# Substitutions in an 82-residue minibinder against the chemotaxis protein CheW from Nocardioides

Target, chemotaxis protein CheW: MSQYCTFALDGHVFGVPVSSVQEVLRSQDLTVVPLAPDEIAGLLNLRGQIVTMLELRARLGLPPREPDAPSVNVVVKSPDGSAVSLVVDEIGDVLAPSRDAFEAPPDTVPASIRSLVTRVCKLDTHLMLLLDTERAVTSEGMS

Starting binder: MKVSLKQLLNFVRLILKYRPEYKKYPEIMLKYIIEAYKAGFFGEDDIEVTEKEALRAFEKIAKSDTDDVDELVDEFEKLLKQ

Computed backbone of the complex, before any changes:
């Protein structure tokens, strides 16, 4: 039924629908113009298309990544046909959870994270937080 | 620099959208243009723009009364075509 591409941010597991993912890129495979640290981390040249890099840790109000820690770019499609690269800590597995594992985000999820999460999915030992990709990539509320 | 004008203007538009304060710092804008050029962002040869020409255009943008990104990019394009 629905499959989700998962990734990690500061120990939290997030997911986006696989249908939203254009591609996944490792940092050494990128052509990038970095900007000063902020929610918009830089610009990426993807086969002649200039794609905005969104640092999800900053967008979600999470602490910055450790210096020299690796990151992964998950390129997602916007409804208008443009692409945005989500900068995340680590790529996870593709999951297809059962419907009864989905529920509303609980109040214990911090407000900065919860504002960008549509649903949560109960996994064996943790939660998968479904990212609202459209809302996450909107410039309103950034910084 | 020999660049695709379309790609150069798109890059400038995105920088001013996400770092509107950089309008006031022409040398920072130029630094990013040079970095993007070296990284192959403007691959097709459409026009030739020297660093001097780009800097002068950004200096005039810095003095513009508007902060509308589309208007600033239109002005930048006109200045490059002089």
């Amino acid at each position: 039924m629905s499959q989700y591409c998962t990734f990690a941010l500061d120990g939290h597991v997030f997911g986006v629908p696989v249908s939203s993912v254009q591609e996944v890129l490792r940092s050494q495979d990128l052509t990038v113009v970095p900007l000063a640290p902020d929610e918009i981390a830089g610009l990426l040249n993807l086969r002649g298309q200039i794609v905005t890099m969104l640092e999800l840790r900053a967008r979600l109000g999470l602490p910055p990544r450790e210096p020299d820690a690796p990151s992964v770019n998950v390129v997602v499609k916007s409804p208008d046909g443009s692409a945005v690269s989500l900068v995340v800590d680590e790529i996870g597995d593709v999951l297809a959870p059962s419907r009864d594992a989905f529920e509303a985000p609980p109040d214990t999820v911090p407000a900065s994270i919860r504002s960008l999460v549509t649903r949560v999915c109960k996994l064996d030992t943790h939660l998968m937080l479904l990212l609202d990709t459209e809302r996450a990539v909107t410039s309103e509320g950034m910084s | 620099m020999k660049v695709s004008l379309k790609q150069l203007l798109n890059f400038v538009r995105l920088i001013l959208k996400y770092r509107p304060e950089y309008k006031k710092y022409p040398e920072i804008m130029l630094k990013y243009i040079i970095e993007a050029y070296k990284a192959g962002f403007f691959g097709e040869d459409d026009i030739e723009v020297t660093e001097k020409e780009a800097l002068r255009a950004f200096e005039k943008i810095a003095k513009s009364d508007t902060d509308d990104v589309d208007e600033l990019v239109d002005e930048f394009e006109k200045l490059l075509k002089q």

Every structure described here, and every verdict on binding, comes from computation on modelled complexes and not from laboratory measurement.

## Round 1: F11L, Y18I, Y32R and E35D

This set of four substitutions was predicted to be deleterious, and the starting design remained the baseline. In that design, F11 on helix 1 lay against target V33, L43 and I50, while Y18, on the same helix, covered target I40 and T52. On helix 3, Y32 met V33 and L35, and E35 also touched V33. The variant's placement on the target was too uncertain to read new contacts from. F11L and Y18I each removed an aromatic ring, which may have contributed, but the four effects cannot be separated.

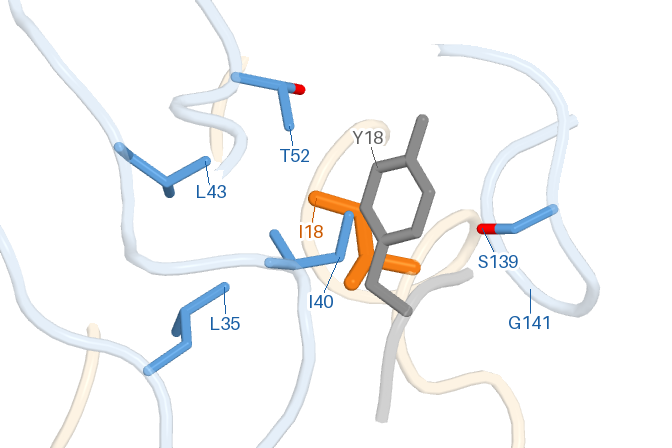
Close-up of Y18I, with the old side chain gray, the new one orange and target residues L35, I40, L43, T52, S139 and G141 blue. Throughout, dashed lines are the polar contacts of just the one model drawn; the text counts only contacts that most of the models share.

## Round 2: Y18I, R19M, E35D and F41L

Tested together on the starting design, these substitutions were computed to be unfavorable, so the baseline did not change. The binder's R19, in the loop after helix 1, had formed a salt bridge with target D38 and hydrogen bonds to the backbone of target A36 and I40. An uncharged methionine cannot form that salt bridge. F41, in the loop after helix 3, had sat among T31, V32, V33, L43, L44, N45 and I50. The model again gave no dependable placement. Loss of the Y18 ring is a possible factor here as in round 1, though not an isolated one.

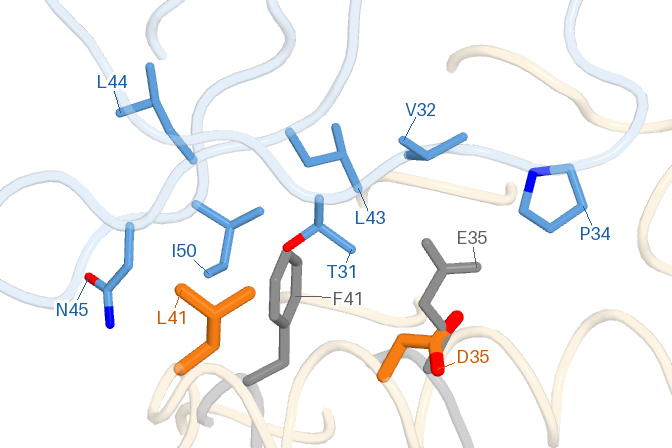
Close-up of F41L and E35D, with target residues T31, V32, P34, L43, L44, N45 and I50.

## Round 3: L14N and A36G

The pair was predicted to be neutral, and neither substitution was carried forward. On helix 1, L14 had rested on target L43 and I50; N14 kept L43 and added a hydrogen bond to T52. Position 36, on helix 3, grazed target V33 both before and after. Nearby, Y18 gained L54 but lost I40, and R19 lost its hydrogen bond to the I40 backbone. A plausible reading is that the polar contact gained at position 14 offset hydrophobic contact lost there.

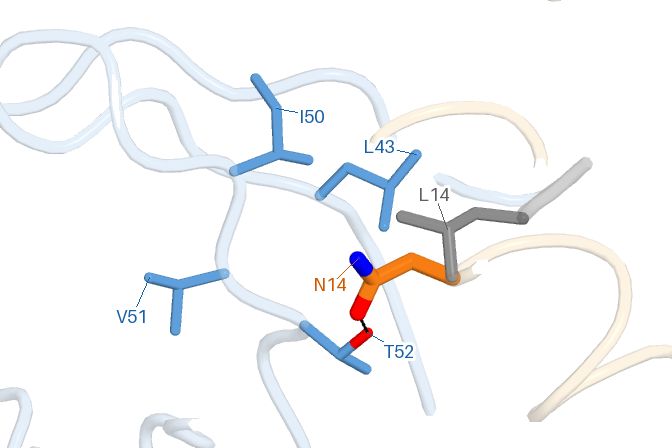
Close-up of L14N, with target residues L43, I50, V51 and T52.

## Round 4: Q7L, N10Q, L14N and F41I

This combination was predicted to be beneficial, and all four substitutions entered the baseline. On helix 1, Q7 had made a hydrogen bond to the backbone of target G48; L7 instead made hydrophobic contact with G48 and I50. Q10 added a hydrogen bond to the I50 backbone, and N14 kept L43 and I50 while gaining one to T52. I41 touched fewer residues than F41 had, keeping V33, L44 and N45, but its own backbone now bonded to N45. Elsewhere, K17 formed a salt bridge with target D80, and R19 gave up its salt bridge with D38. The likely inference is that the new polar contacts along helix 1 outweighed the losses, although no single substitution can be credited.

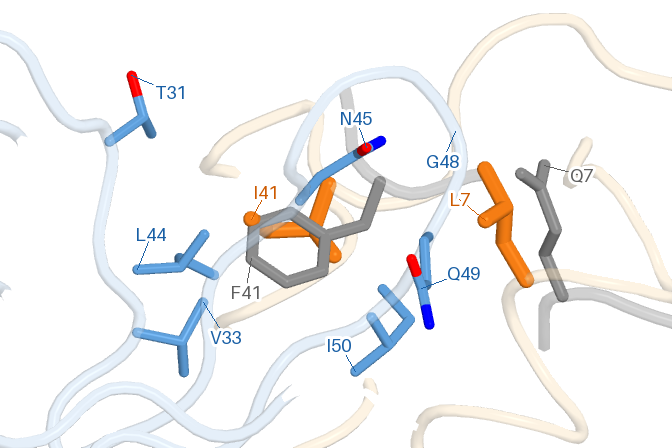
Close-up of F41I and Q7L, with target residues T31, V33, L44, N45, G48, Q49 and I50.

## Round 5: E21A

Made alone, E21A was predicted to be neutral, and the baseline kept its glutamate. E21, on helix 2, had only grazed target S143, and A21 made no lasting contact with the target. With so little contact to lose, a small effect is unsurprising.

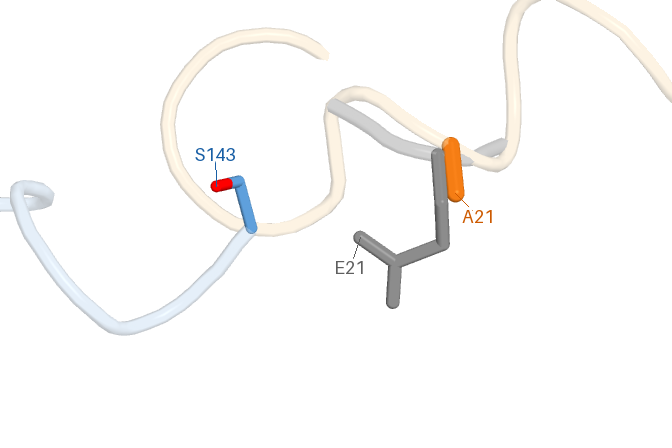
Close-up of E21A, with target residue S143.

## Round 6: Y22F and A36M

The two substitutions together were computed to be strongly unfavorable, and the baseline stood. Both positions had been peripheral: Y22 on helix 2 skimmed target A36, and the binder's own A36 on helix 3 skimmed target V33. The variant could not be placed reliably. Methionine is much larger than alanine, so crowding at position 36 is a possible cause, but Y22F was not tested separately.

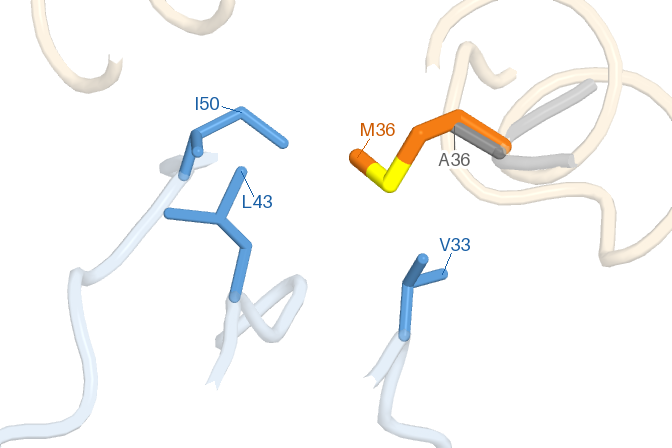
Close-up of A36M, with target residues V33, L43 and I50.

## Round 7: A39I

This single substitution was predicted to be neutral and was not adopted. A39, near the end of helix 3, had come only lightly against target T31 and V33, whereas the larger I39 made fuller contact with both. The added hydrophobic contact brought no predicted gain, and the contacts do not show why.

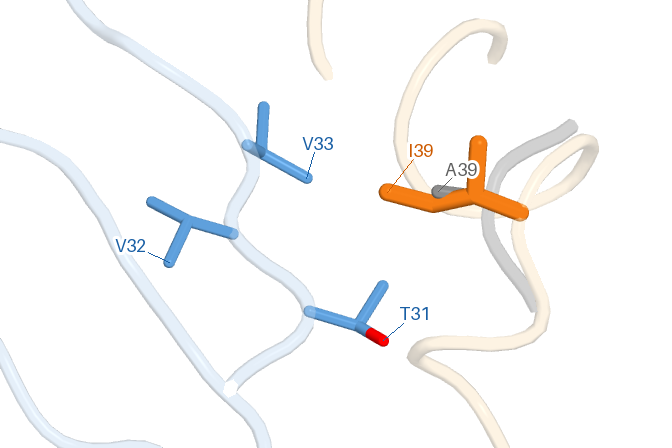
Close-up of A39I, with target residues T31, V32 and V33.

## Round 8: Y18M, Y32W and A36P

The trio was predicted to be highly deleterious, leaving the baseline as it was. By this stage Y18 touched target I40, T52, L54, S139 and M142 and made a hydrogen bond to the backbone of V137, while Y32 met L35. No reliable arrangement emerged for the variant. Proline commonly disrupts helices, so A36P on helix 3 is a plausible contributor, alongside the loss of the tyrosine at position 18.

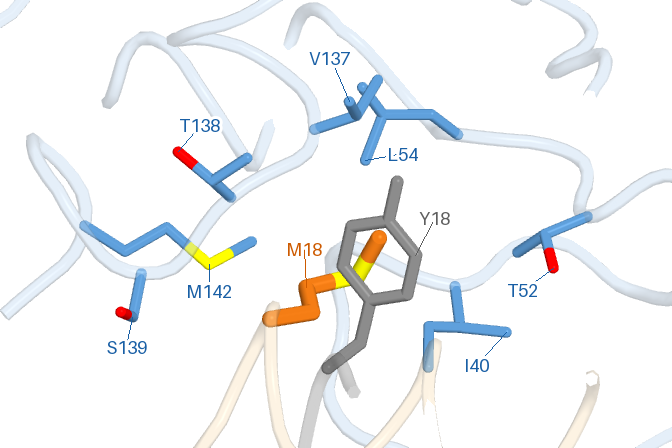
Close-up of Y18M, with target residues I40, T52, L54, V137, T138, S139 and M142.

## Round 9: F11L, N14F, A36I and A39V

A large unfavorable effect was computed for this group, and none of it was kept. F11 had covered target V33, L43 and I50, and N14 had combined contact with L43 and I50 with a hydrogen bond to T52. The new contacts could not be modelled with confidence. Phenylalanine has no polar side-chain group to replace that hydrogen bond, which may explain part of the loss.

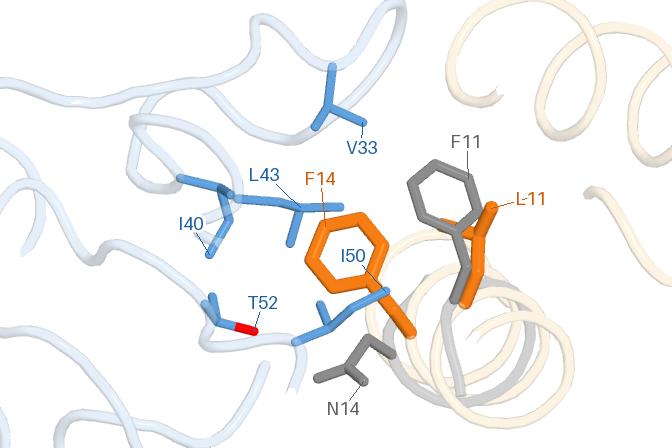
Close-up of N14F and F11L, with target residues V33, I40, L43, I50 and T52.

## Round 10: Y18S, R19W, Y22V and I41N

These four substitutions were predicted to be strongly deleterious, and the baseline was retained. Besides Y18 and its broad contacts, the set altered R19, which reached target I40 and the backbone of target A36, and I41, which sat against V33, L44 and N45. The computed pose was unreliable. Replacing hydrophobic I41 with polar asparagine beside V33 and L44 looks like a mismatch, but its share of the effect is unknown.

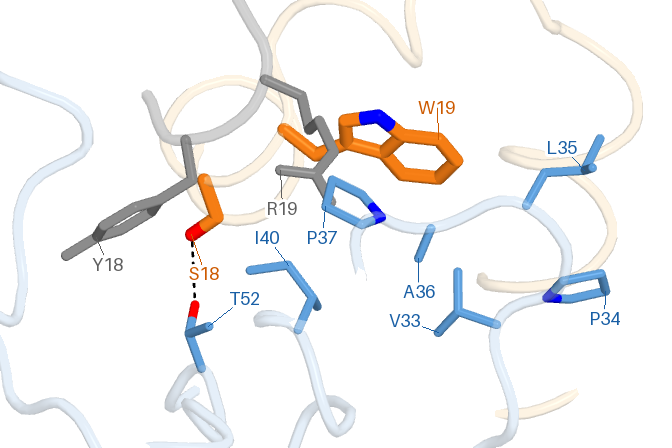
Close-up of Y18S and R19W, with target residues V33, P34, L35, A36, P37, I40 and T52.

## Round 11: L7V, K17S, E35D and A39V

Together these were computed to be highly unfavorable, so the baseline went forward unaltered. L7 had met target G48 and I50, K17 had formed a salt bridge with D80, and E35 and A39 had made only marginal contacts on helix 3. The variant lacked a trustworthy placement. Serine carries no charge to pair with D80, a plausible but unisolated part of the loss.

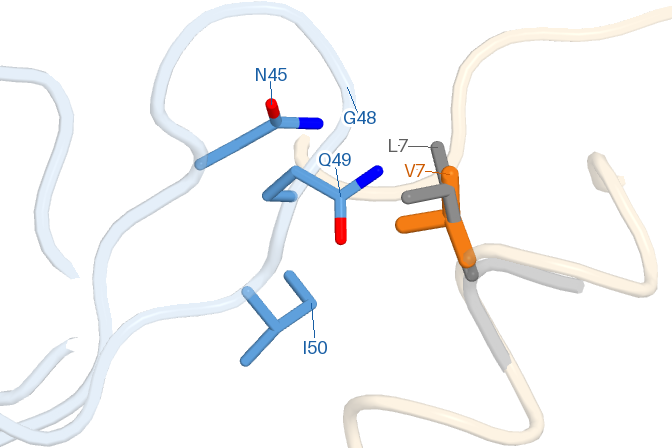
Close-up of L7V, with target residues N45, G48, Q49 and I50.

## Round 12: Y18L, E21N and A36I

The model predicted a large deleterious effect for this set, and the baseline persisted. Leucine is hydrophobic but has neither the ring nor the hydroxyl of Y18, which had touched I40, T52, L54, S139 and M142 and bonded to the V137 backbone. That loss is a reasonable suspect. E21 and A36 had been marginal, and the new contacts could not be resolved.

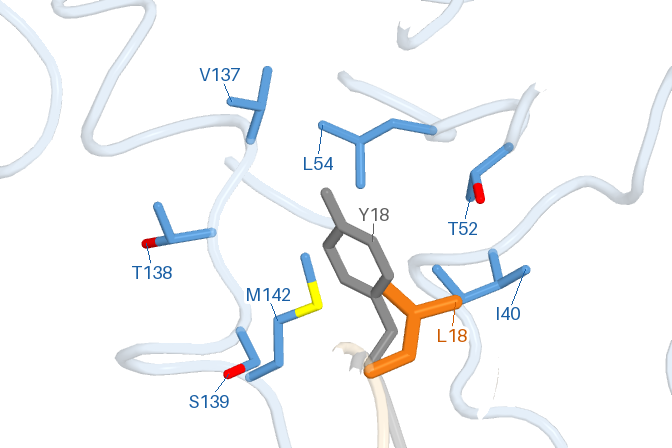
Close-up of Y18L, with target residues I40, T52, L54, V137, T138, S139 and M142.

## Round 13: I28L and A36G

This pair was predicted to be beneficial, and both substitutions joined the baseline. Yet little changed at the interface: position 28 on helix 3 did not touch the target in either form, and G36 grazed V33 much as A36 had. R19 even lost its hydrogen bond to the backbone of target A36. The contacts therefore do not account for the gain.

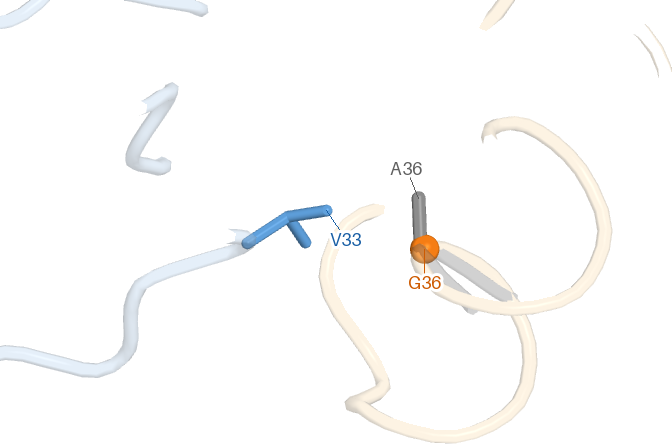
Close-up of A36G, with target residue V33.

## Round 14: Y25M, D45P and D68E

The combination was computed to be favorable and was carried forward in full. All three positions lie in binder loops, and none touched the target before or after. The visible change was at unaltered I41, which added contacts with target T31 and L43. How such distant substitutions would produce that shift is not evident from the model.

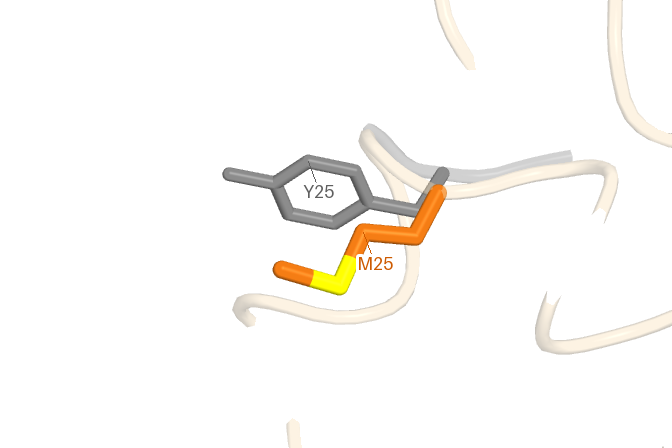
Close-up of Y25M, with no target residue close enough to be drawn.

## Round 15: Y18A

Tested alone, Y18A was predicted to be deleterious, and the baseline kept its tyrosine. Y18 had touched target I40, T52, L54 and S139 and bonded to the V137 backbone; A18 retained only I40. K17 also lost its salt bridge with D80, while I15 and R19 moved onto L35. Alanine is too small to replace the ring and has no hydroxyl, which probably explains the loss.

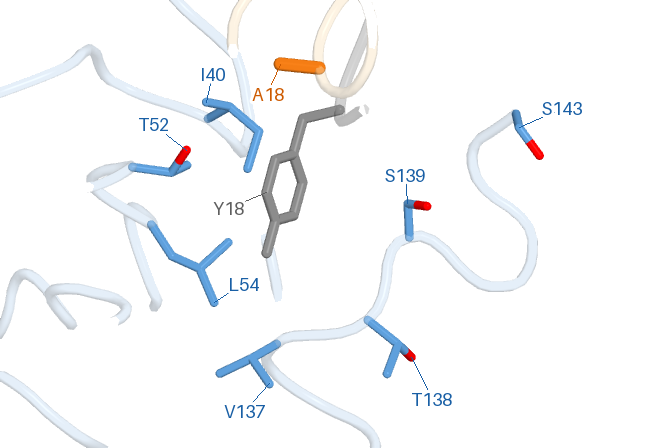
Close-up of Y18A, with target residues I40, T52, L54, V137, T138, S139 and S143.

## Round 16: E21S

This single substitution was predicted to be beneficial and became part of the baseline. E21 had barely reached target S143. S21 made a hydrogen bond to the S143 backbone through its side chain and another between the two backbones, while neighboring P20 gained contact with M142. Since alanine at this position had been neutral, serine's hydroxyl, and not small size alone, probably matters.

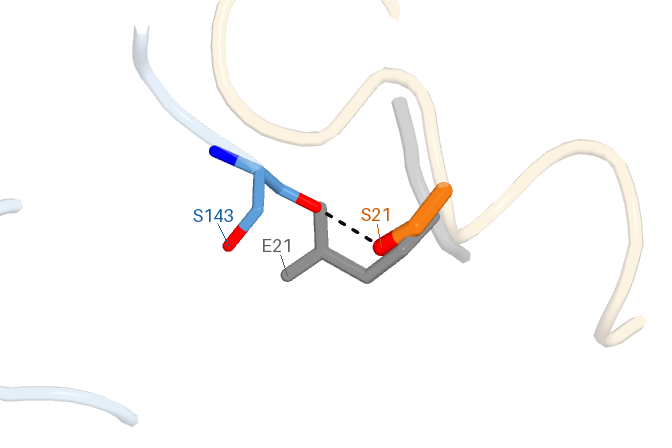
Close-up of E21S, with target residue S143.

## Round 17: Q10S and N14V

The pair was computed to be strongly unfavorable, and the baseline was unchanged. Q10 had touched I50 and bonded to its backbone; N14 had bonded to the I50 backbone and to T52. The variant's position was unclear. Valine's side chain cannot form hydrogen bonds, a likely contributor, though Q10S was changed at the same time.

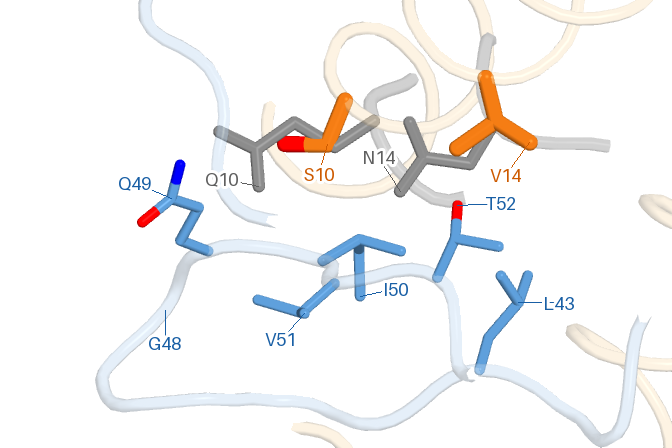
Close-up of N14V and Q10S, with target residues L43, G48, Q49, I50, V51 and T52.

## Round 18: L7Y, N14Y and R19L

A highly deleterious effect was predicted for these three, and none was accepted. L7 had met G48 and I50, N14 had held its hydrogen bonds to T52 and the I50 backbone, and R19 had lain against I40. No dependable pose was obtained. Two bulky rings on helix 1 may have been hard to accommodate, but the effects remain entangled.

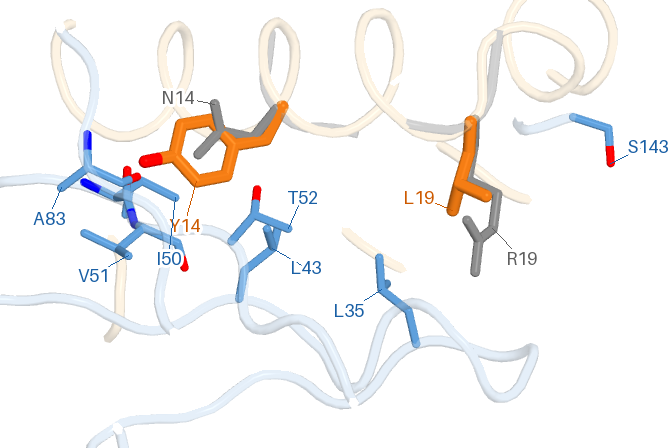
Close-up of R19L and N14Y, with the variant laid onto the earlier design's pose and target residues L35, L43, I50, V51, T52, A83 and S143.

## The overall best design

The best design was the baseline reached in round 16, predicted to be far better than the start. It carries Q7L, N10Q, L14N, E21S, Y25M, I28L, A36G, F41I, D45P and D68E.

Final binder: MKVSLKLLLQFVRNILKYRPSYKKMPELMLKYIIEGYKAGIFGEPDIEVTEKEALRAFEKIAKSDTDEVDELVDEFEKLLKQ

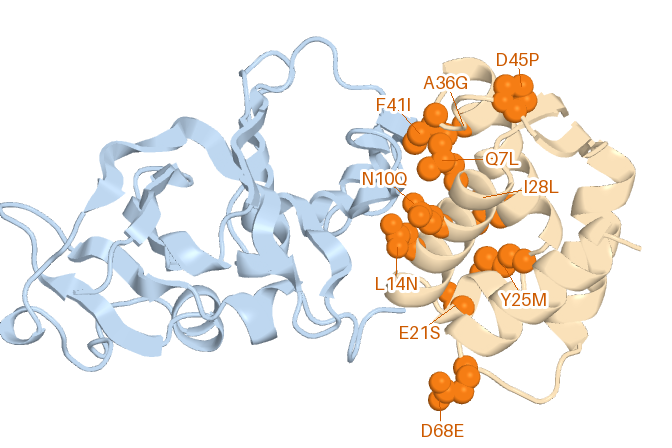
The whole final complex, with the target pale blue, the binder pale orange and the side chains that differ from the start shown as orange spheres.

## What this target wants from a binder

The predictions favor a helix that presents hydrophobic and polar side chains together. L7, F11 and I15 supply hydrophobic contact around target V33, L43, G48 and I50, joined by I41 from its loop. Q10 and N14 add hydrogen bonds to the I50 backbone, and N14 also reaches T52. Larger or purely hydrophobic replacements at position 14 fared badly, but always in company with other substitutions.

Position 18 gives the clearest lesson. Tyrosine spans I40, T52, L54, S139 and M142 and bonds to the V137 backbone; alanine alone was predicted to be worse, and every set containing isoleucine, methionine, serine or leucine there also lost. Close by, small, polar S21 suits the S143 backbone, whereas alanine brought no gain. Positive charge at R13 and K17 suits target D80, although K17S was tested only within a group.

At position 36, glycine was tolerated, while sets with methionine, proline or isoleucine failed, so bulk and proline are best avoided there, with some doubt. More contact is not always better: A39I added contact without predicted benefit. Nor do contacts explain everything, since the gains of rounds 13 and 14 came with substitutions that barely touched the target or did not touch it at all.